# Swapping residues in a nanobody against an Acetobacteraceae Tat signal protein

The target was a Tat pathway signal sequence domain protein from Acetobacteraceae.

Target sequence, possibly a single domain: MSRLPPLTGLAVALAVALGLNPAAAQQAQFCDGSLVANSAYTNLVPGARGGAQVEYHVLFQNRHAGGQRLGVRVLDITPIGKISFARVQPGFTLTAGSQAKLIMATIQIPSPGAGAPGPAQFLQALKLECRLL

Starting nanobody, numbered sequentially along the chain: QVQLVESGGGLVQAGGSLRLSCAASGYNFRILSVGWFRQAPGKEREGVAAMNDYNGNTLYADSVKGRFTISRDKGKNTVYLQMDSLKPEDTATYYCAALVEGPSGWTSLQWGQGTQVTVSS

Here is the predicted structure of the unmutated complex.
């Protein structure tokens, strides 16, 4: 049974009106399609002091056509404004056909109104390298 | 462009309850995550509860687990903090905060102006 709630009619209508496809905005492909981010989302972290800490969670799936294990390295997160990423995931491995949910990065948002990439923009900013293992 | 307004604060006896509300308004926005923070005089602001809009998961600071409950009204862009078994140590200004996604897919952190909660012995 899917753990994801369905998108509400209002949320879907808003995403379409803005030229966003709700499913496509939460998905991305990497490494010529061998690695797929099936979803991404952000969490506020309670207990953080000062501003707010935000975690970027991504659900990856290994879809390598040859059924090989992947070693994934995070090469970069393209700079987006003056965002300071912390706890950037350096890499991970993923067995054939499997999924893993990972915290890929954390940011500190120090003040009201300060901006950050949304989940889809975060996925577009990730630069990953995959190796067959 | 998005405003958050807290309400429901006040004076309450220890052991009592309060329910805080945070109403979001604005144009062309979506709330991705929401949380409640508090700041007592002379102390740093701390996060007490958060809710992820994607899957509804909640997180609590240890100091409030079992006593505070974050919830939302899906139809009203309103988030609540039910505070039960209140202690004098819970006295603080309470703020709601939200990660808000605008039309470009860029998010921003928005804060309310705060509501005072005072718990007397």
């Amino acid at each position: 049974m899917s753990r994801l709630p369905p998108l509400t009619g209002l949320a879907v209508a808003l995403a379409v009106a803005l030229g966003l496809n709700p499913a496509a905005a939460q998905q991305a492909q990497f490494c010529d399609g061998s690695l797929v981010a099936n979803s991404a989302y952000t969490n506020l972290v309670p207990g953080a002091r000062g501003g707010a800490q935000v975690e970027y969670h991504v659900l990856f799936q290994n879809r390598h056509a040859g059924g090989q294990r992947l070693g994934v390295r995070v090469l970069d997160i393209t700079p987006i404004g003056k965002i300071s990423f912390a706890r950037v995931q350096p890499g991970f491995t993923l067995t054939a056909g499997s999924q893993a949910k990972l915290i890929m990065a954390t940011i500190q948002i120090p003040s009201p109104g300060a901006g950050a990439p949304g989940p889809a923009q975060f996925l577009q900013a990730l630069k990953l390298e995959c190796r067959l293992l | 462009q998005v405003q958050l307004v807290e309400s429901g604060g006040g004076l309450v006896q220890a052991g009592g309850s309060l329910r805080l509300s945070c109403a979001a308004s604005g144009y062309n926005f979506r709330i991705l995550s929401v949380g409640w923070f508090r700041q007592a005089p002379g102390k740093e602001r701390e996060g007490v509860a958060a809710m992820n809009d994607y899957n509804g998961n909640t997180l609590y600071a240890d100091s409030v687990k079992g006593r505070f409950t974050i919830s939302r009204d899906k139809g009203k862009n309103t988030v609540y903090l039910q505070m039960d078994s209140l202690k004098p140590e819970d006295t603080a200004t309470y703020y709601c905060a939200a990660l808000v996604e605008g039309p470009s897919g860029w998010t921003s952190l928005q804060w309310g102006q705060g509501t005072q909660v005072t718990v007397s012995s």

All structures and outcomes came from comparing computer predictions, not from measurements.

## Round 1: Gly105Ser

My read on Gly105Ser was a probable loss of predicted affinity against the starting design, the first reference. In the binder's CDR3, Gly105 had made a backbone-to-backbone hydrogen bond with target Gly118. Serine lost that bond and only grazed target Gln121, while binder Ser104 and Asn52 lost hydrogen bonds to target Gln121 and Asn43, respectively. Such a close backbone approach may need glycine's small size and flexibility. Glycine stayed.

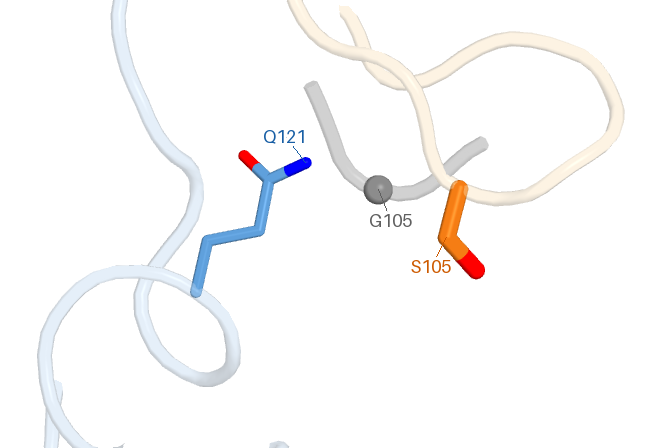
Gly105Ser beside target Gln121, with the old side chain in gray, the new one in orange and target residues in blue. Throughout, dashed lines are the polar contacts of just the one model drawn; only those that persist from model to model count as bonds in the text.

## Round 2: Val34Ala

Per the model, Val34Ala probably lowered affinity for the target. Both valine and alanine at this CDR1 position only brushed target Leu44, and binder Ala50 even gained contact with target Pro46, so the contacts did not explain the loss. Valine may have helped support the nanobody's own fold, and it was retained.

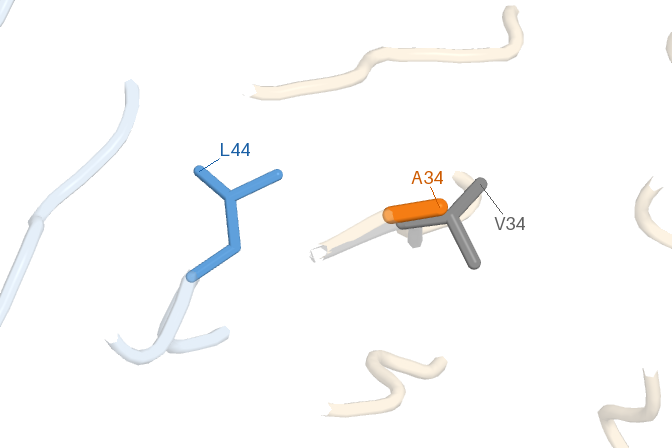
Val34Ala near target Leu44.

## Round 3: Thr107Ile

The Thr107Ile variant was predicted to bind better. In CDR3, threonine had made a backbone-to-backbone hydrogen bond with target Ala116 and a further bond to that residue's backbone. Isoleucine kept the first and traded the second for packing against target Ala116 and Pro117.

Both side chains branch close to the backbone, but isoleucine is larger and nonpolar, which plausibly suited this alanine- and proline-rich loop. Elsewhere, binder Arg45 gained a hydrogen bond to target Gly50, and binder Leu109 lost one to target Ala114. This variant became the reference.

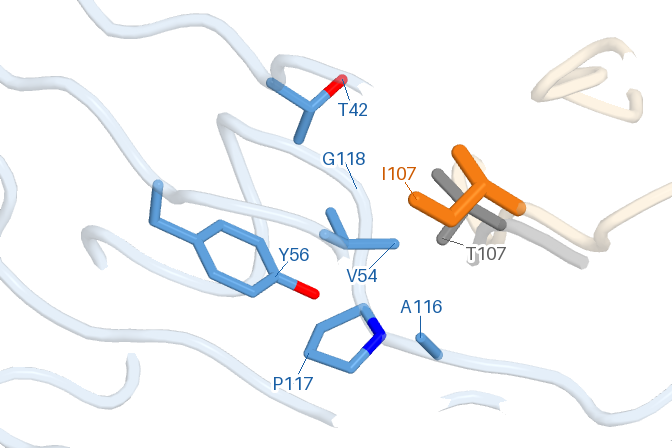
Thr107Ile with target Ala116, Pro117 and Gly118, and nearby Thr42, Val54 and Tyr56.

## Round 4: Leu99Ser

According to the structural model, Leu99Ser sharply decreased binding. Leu99, in CDR3, had rested against Leu44 and Val54 on the target's strands, and serine reached only Leu44. Binder Ile107 picked up target Val54 but let go of Pro117, and binder Ser33 lost its hydrogen bond to the backbone of target Leu44. A small polar side chain probably left this hydrophobic patch poorly filled. The swap was dropped.

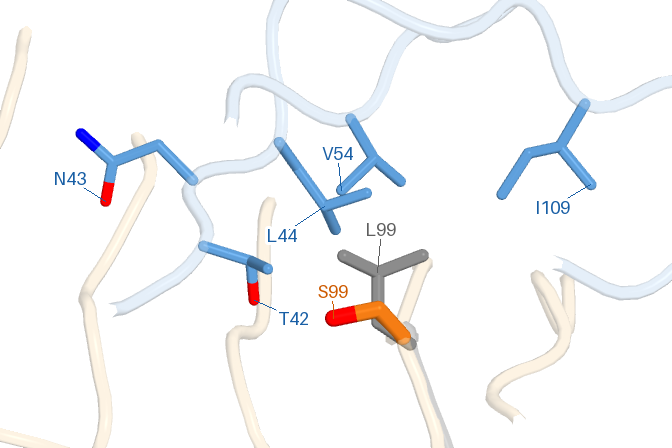
Leu99Ser among target Thr42, Leu44, Val54 and Ile109.

## Round 5: Leu32Asp and Leu109Arg

After Leu32Asp and Leu109Arg, the binder was expected to bind much more loosely. In CDR1, Leu32 had leaned on target Pro119, whereas aspartate hydrogen-bonded to target Thr42 instead. In CDR3, arginine kept Leu109's contact with target Ile109 and added target Ala52, but lost a backbone hydrogen bond to target Gly113.

Both swaps put a charge where leucine had met nonpolar surface, and shedding water from a charged group is costly. Either or both could have caused the drop, and neither was kept.

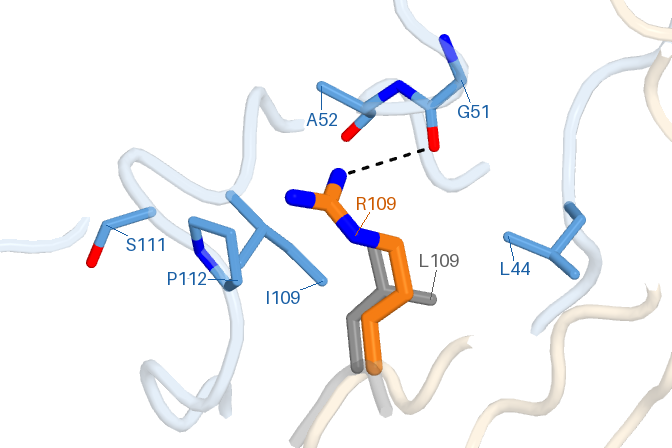
Leu109Arg near target Leu44, Ala52, Ile109 and Pro112.

## Round 6: Ala97Val and Glu101Phe

With Ala97Val and Glu101Phe together, predicted binding worsened. Both sat in CDR3. Valine, like alanine, made only glancing contact with target Leu44. Glu101 had skimmed target Pro119, while phenylalanine settled against target Pro22.

Meanwhile, binder Leu32 lost target Pro119, and binder Arg45 lost its hold on target Gly50. The new aromatic contact may not have made up for these, though the two swaps could not be judged separately. The reference stood.

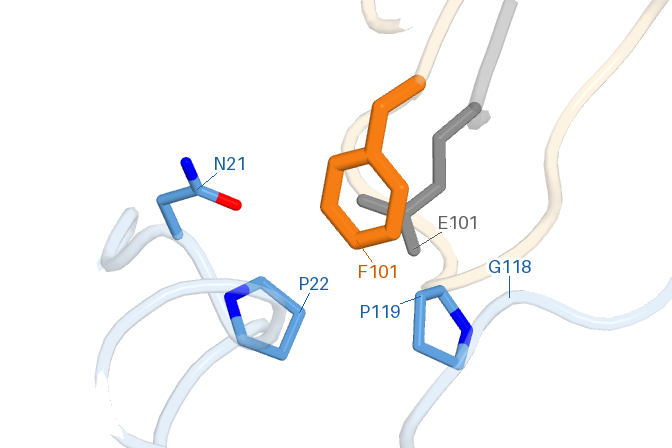
Glu101Phe with target Asn21, Pro22, Gly118 and Pro119.

## Round 7: Leu99Phe

My read on Leu99Phe was a large drop in predicted affinity. Where the binder's leucine had fitted against target Leu44 and Val54, the phenylalanine variant could not be placed reliably on the target, so there were no new contacts to interpret. Alongside the serine result, this suggested that the site needed leucine's size and shape as well as its hydrophobicity. Leucine remained.

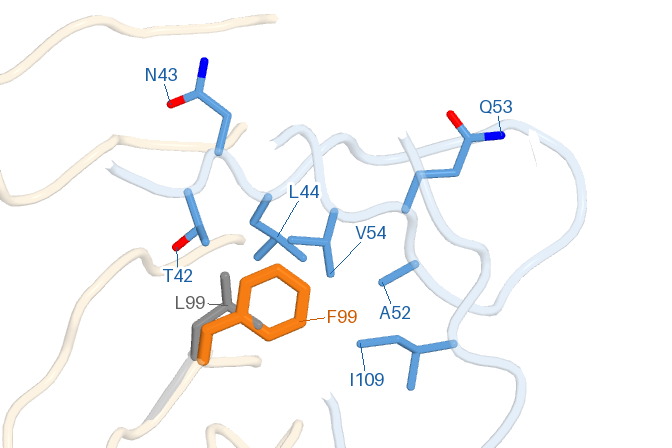
Leu99Phe with target Leu44, Val54 and their neighbors.

## Round 8: Trp106Thr

Per the model, Trp106Thr probably boosted affinity. The CDR3 tryptophan had spread across target Ile80, Ile83, Gly115, Ala116, Pro117 and Gln121. Threonine kept the packing against Gly115 and formed a hydrogen bond to Gln121. Binder Tyr54 gained contact with target Ala24, while binder Arg45 lost target Gly50.

A broad footprint was thus no guarantee of a better prediction. Perhaps a small polar residue let CDR3 sit more comfortably against the target loop while offering the glutamine a partner. The reference now carried Thr106 and Ile107.

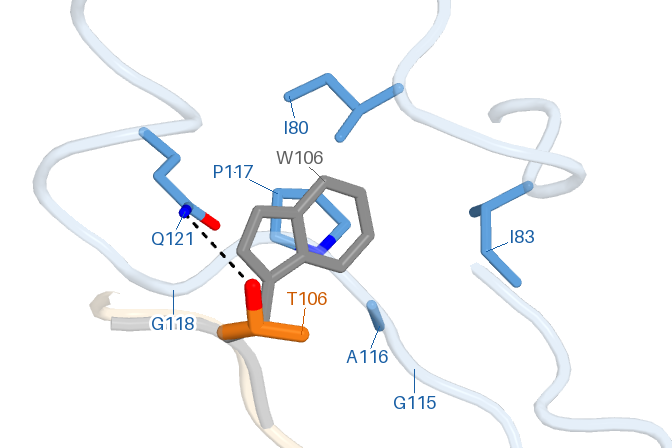
Trp106Thr with target Ile80, Ile83, Gly115, Ala116, Pro117 and Gln121.

## Round 9: Ile107Thr

The Ile107Thr variant, which restored the original residue, was modelled as binding far worse. Threonine still hydrogen-bonded to the backbone of target Ala116, but lost isoleucine's backbone-to-backbone bond there and its packing on target Ala116, Pro117 and Gly118. Binder Ser104 and Gly105 also lost their bonds to target Gln121 and Gly118, respectively.

New contacts from binder Ser33 and Tyr54 apparently did not compensate. Isoleucine had now been favored beside both Trp106 and Thr106, suggesting that it anchored this part of CDR3, and it stayed.

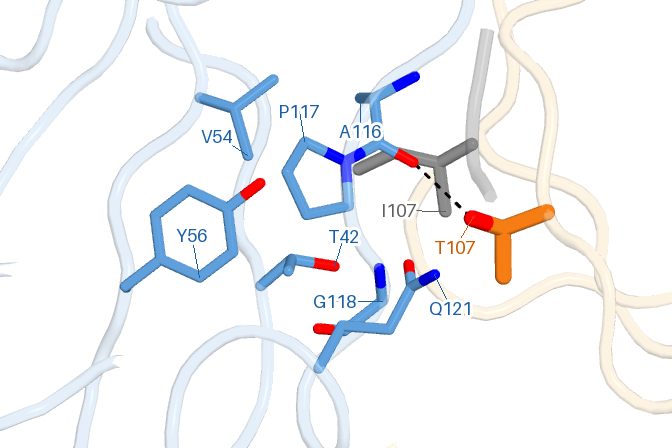
Ile107Thr beside target Ala116, Pro117, Gly118 and Gln121.

## Round 10: Ser33Val and Gly35Leu

According to the structural model, Ser33Val with Gly35Leu greatly decreased binding. In CDR1, Ser33 had hydrogen-bonded to the backbone of target Leu44, and Gly35 had lain just within reach of that residue. The variant yielded no dependable binding arrangement. Valine has no hydroxyl to make that bond, and leucine may have crowded a space suited to glycine, but their effects were not separated. Both were discarded.

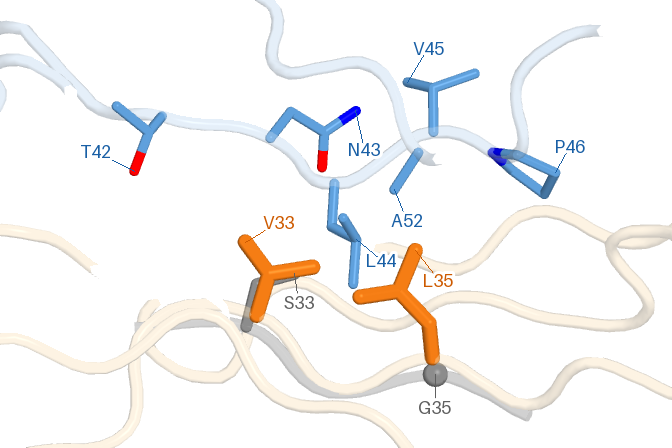
Ser33Val and Gly35Leu laid onto the earlier design's pose, near target Thr42, Asn43, Leu44 and Pro46.

## Round 11: Ser33Asn and Asp53Ile

After Ser33Asn and Asp53Ile, the binder was predicted to bind tighter. In place of serine's bond to target Leu44, asparagine hydrogen-bonded to both the backbone and side chain of target Thr42, and lay along Thr42, Asn43 and Leu44. Position 53, in CDR2, had no consistent target contact before or after.

Binder Leu99 gained target Thr42 and binder Thr106 gained target Ala116, while binder Asn52 and Tyr54 lost target Tyr41. Asparagine's amide can both donate and accept hydrogen bonds, which plausibly suited this strand, but an indirect effect of Ile53 could not be excluded. Both swaps entered the reference.

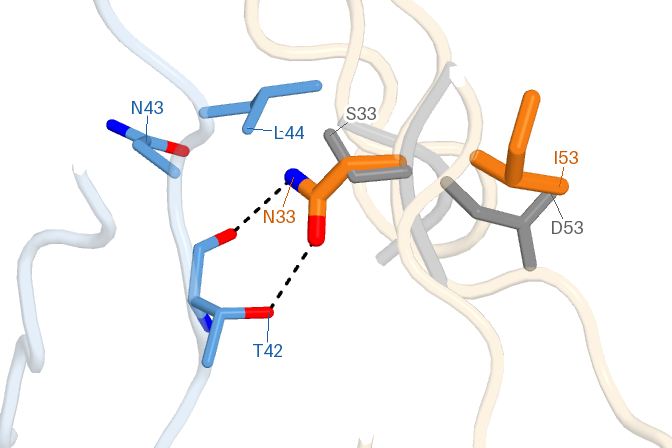
Ser33Asn and Asp53Ile, with target Thr42, Asn43 and Leu44.

## Round 12: Arg30Leu

With Arg30Leu, predicted binding held about level. This CDR1 arginine had only grazed target Ala23 and Gln26, and leucine found no lasting partner. The binder shifted on the target, and its Thr106 lost contact with target Gly115 and Ala116. Position 30 seemed too peripheral for its charge to matter much. The reference was unchanged.

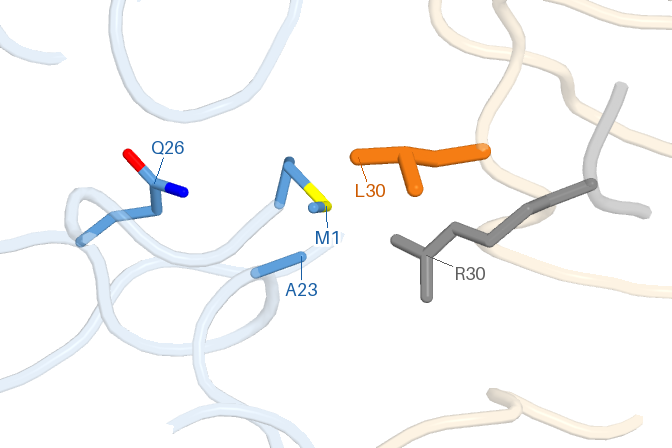
Arg30Leu with target Met1, Ala23 and Gln26.

## Round 13: Ser108Lys

My read on Ser108Lys was probably no real difference in predicted affinity. The CDR3 serine had brushed target Ala114, and lysine did little more along target Gly113, Ala114 and Gly115, a stretch with no acidic partner for it. Binder Glu44, Gly47 and Leu59 gained contacts around target residues 46 to 50, without evident benefit. Serine was kept.

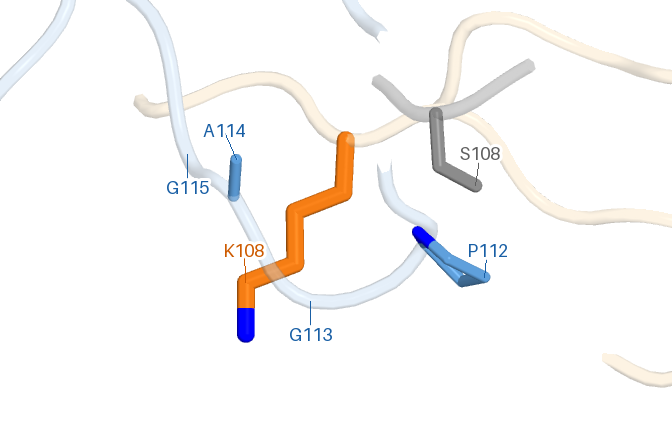
Ser108Lys alongside target Pro112, Gly113, Ala114 and Gly115.

## Round 14: Leu99Phe

Per the model, Leu99Phe greatly lowered affinity on the updated reference. This time its contacts could be read: the ring kept leucine's partners, target Thr42 and Val54, and added target Leu44 and Ile109. Binder Glu44 also gained a salt bridge to target Arg49.

However, binder Leu109 lost target Leu44, and binder Thr106 lost target Ala116. The contacts alone did not explain so large a drop, but a ring too bulky for the site would fit both phenylalanine results. Leucine stayed.

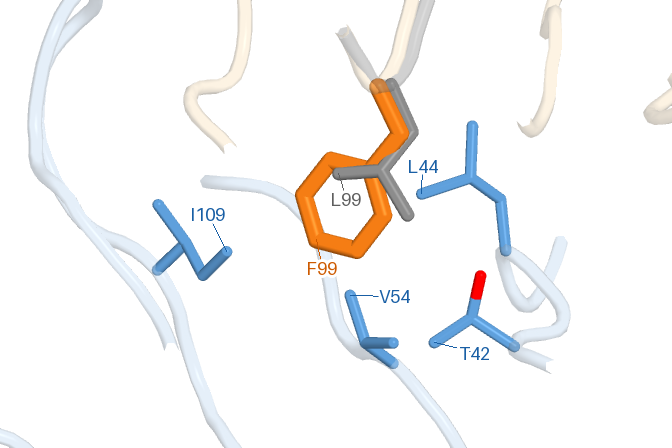
Leu99Phe among target Thr42, Leu44, Val54 and Ile109.

## Round 15: Gly102Arg and Ser108Lys

The variant with Gly102Arg and Ser108Lys was predicted to bind much like the reference. In CDR3, Gly102 had lacked a regular target contact, and arginine merely skimmed target Gly115. Lysine, like serine, just reached target Ala114. Binder Thr106 lost its packing on target Gly115 and Ala116. As with Ser108Lys alone, added positive charge seemed to find little use along this uncharged loop, and neither swap was adopted.

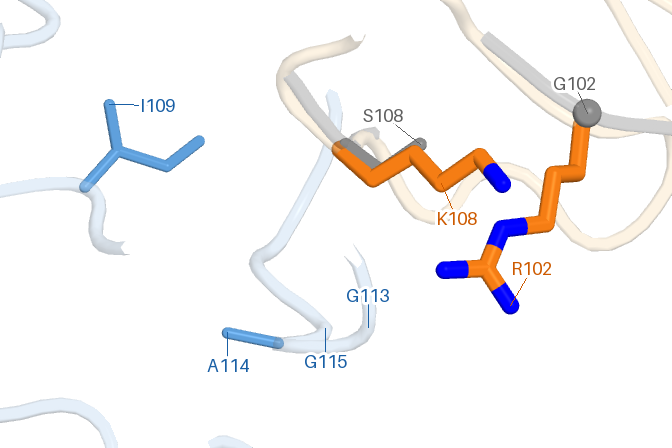
Gly102Arg and Ser108Lys, with target Ile109, Gly113, Ala114 and Gly115.

## Round 16: Asn57Phe

According to the structural model, Asn57Phe left binding essentially unaffected. The CDR2 asparagine had lightly touched target Tyr41 and Asn43, and phenylalanine only grazed Asn43, although binder Leu59 gained target Pro46. The ring apparently found no surface to settle on, and the swap was not carried forward.

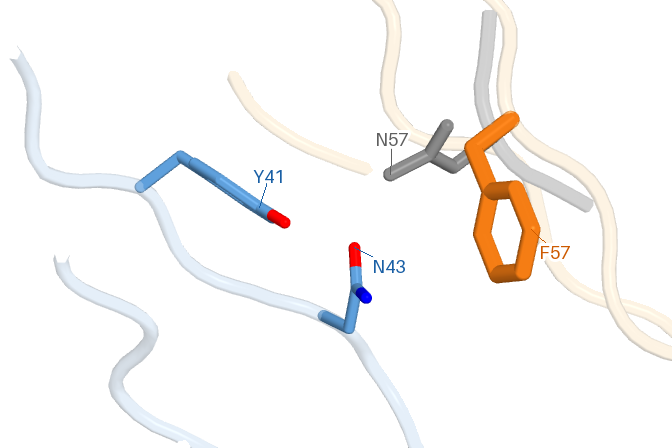
Asn57Phe near target Tyr41 and Asn43.

## The resulting design

The best design was the reference from round 11, carrying Ser33Asn, Asp53Ile, Trp106Thr and Thr107Ile. It was predicted to bind far better than the start, with a confidently modelled interface.

Its sequence: QVQLVESGGGLVQAGGSLRLSCAASGYNFRILNVGWFRQAPGKEREGVAAMNIYNGNTLYADSVKGRFTISRDKGKNTVYLQMDSLKPEDTATYYCAALVEGPSGTISLQWGQGTQVTVSS

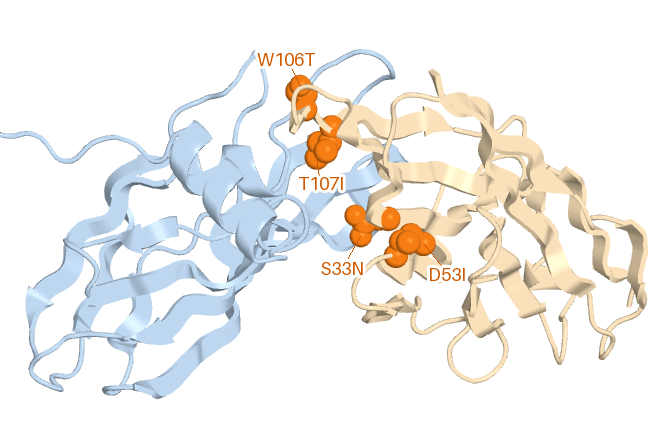
The whole final complex, with the target in pale blue, the binder in pale orange and side chains differing from the start as orange spheres.

## What this target wants from a binder

Along the target's loop and helix from Gly115 to Gln121, the predictions favored backbone hydrogen bonds supported by well-fitted side chains. That meant flexible glycine at binder position 105, small polar threonine rather than tryptophan at 106, and nonpolar isoleucine at 107 against target Ala116 to Gly118.

On the target's strands, they favored leucine at binder position 99, against target Thr42 and Val54, with both serine and phenylalanine faring far worse. Asparagine at 33 supplied hydrogen bonds to target Thr42, though its predicted benefit was seen only together with Ile53. Binder Leu32 covered target Pro119, and binder Leu109 met target Leu44 and Ile109.

The predictions argued against charging those two leucines together, shrinking binder Val34, or introducing the pairs Val33 with Leu35 and Val97 with Phe101. The swaps tried at binder positions 30, 57, 102 and 108 made little difference. Overall, a close fit at the central positions appeared to matter more than extra bulk or charge.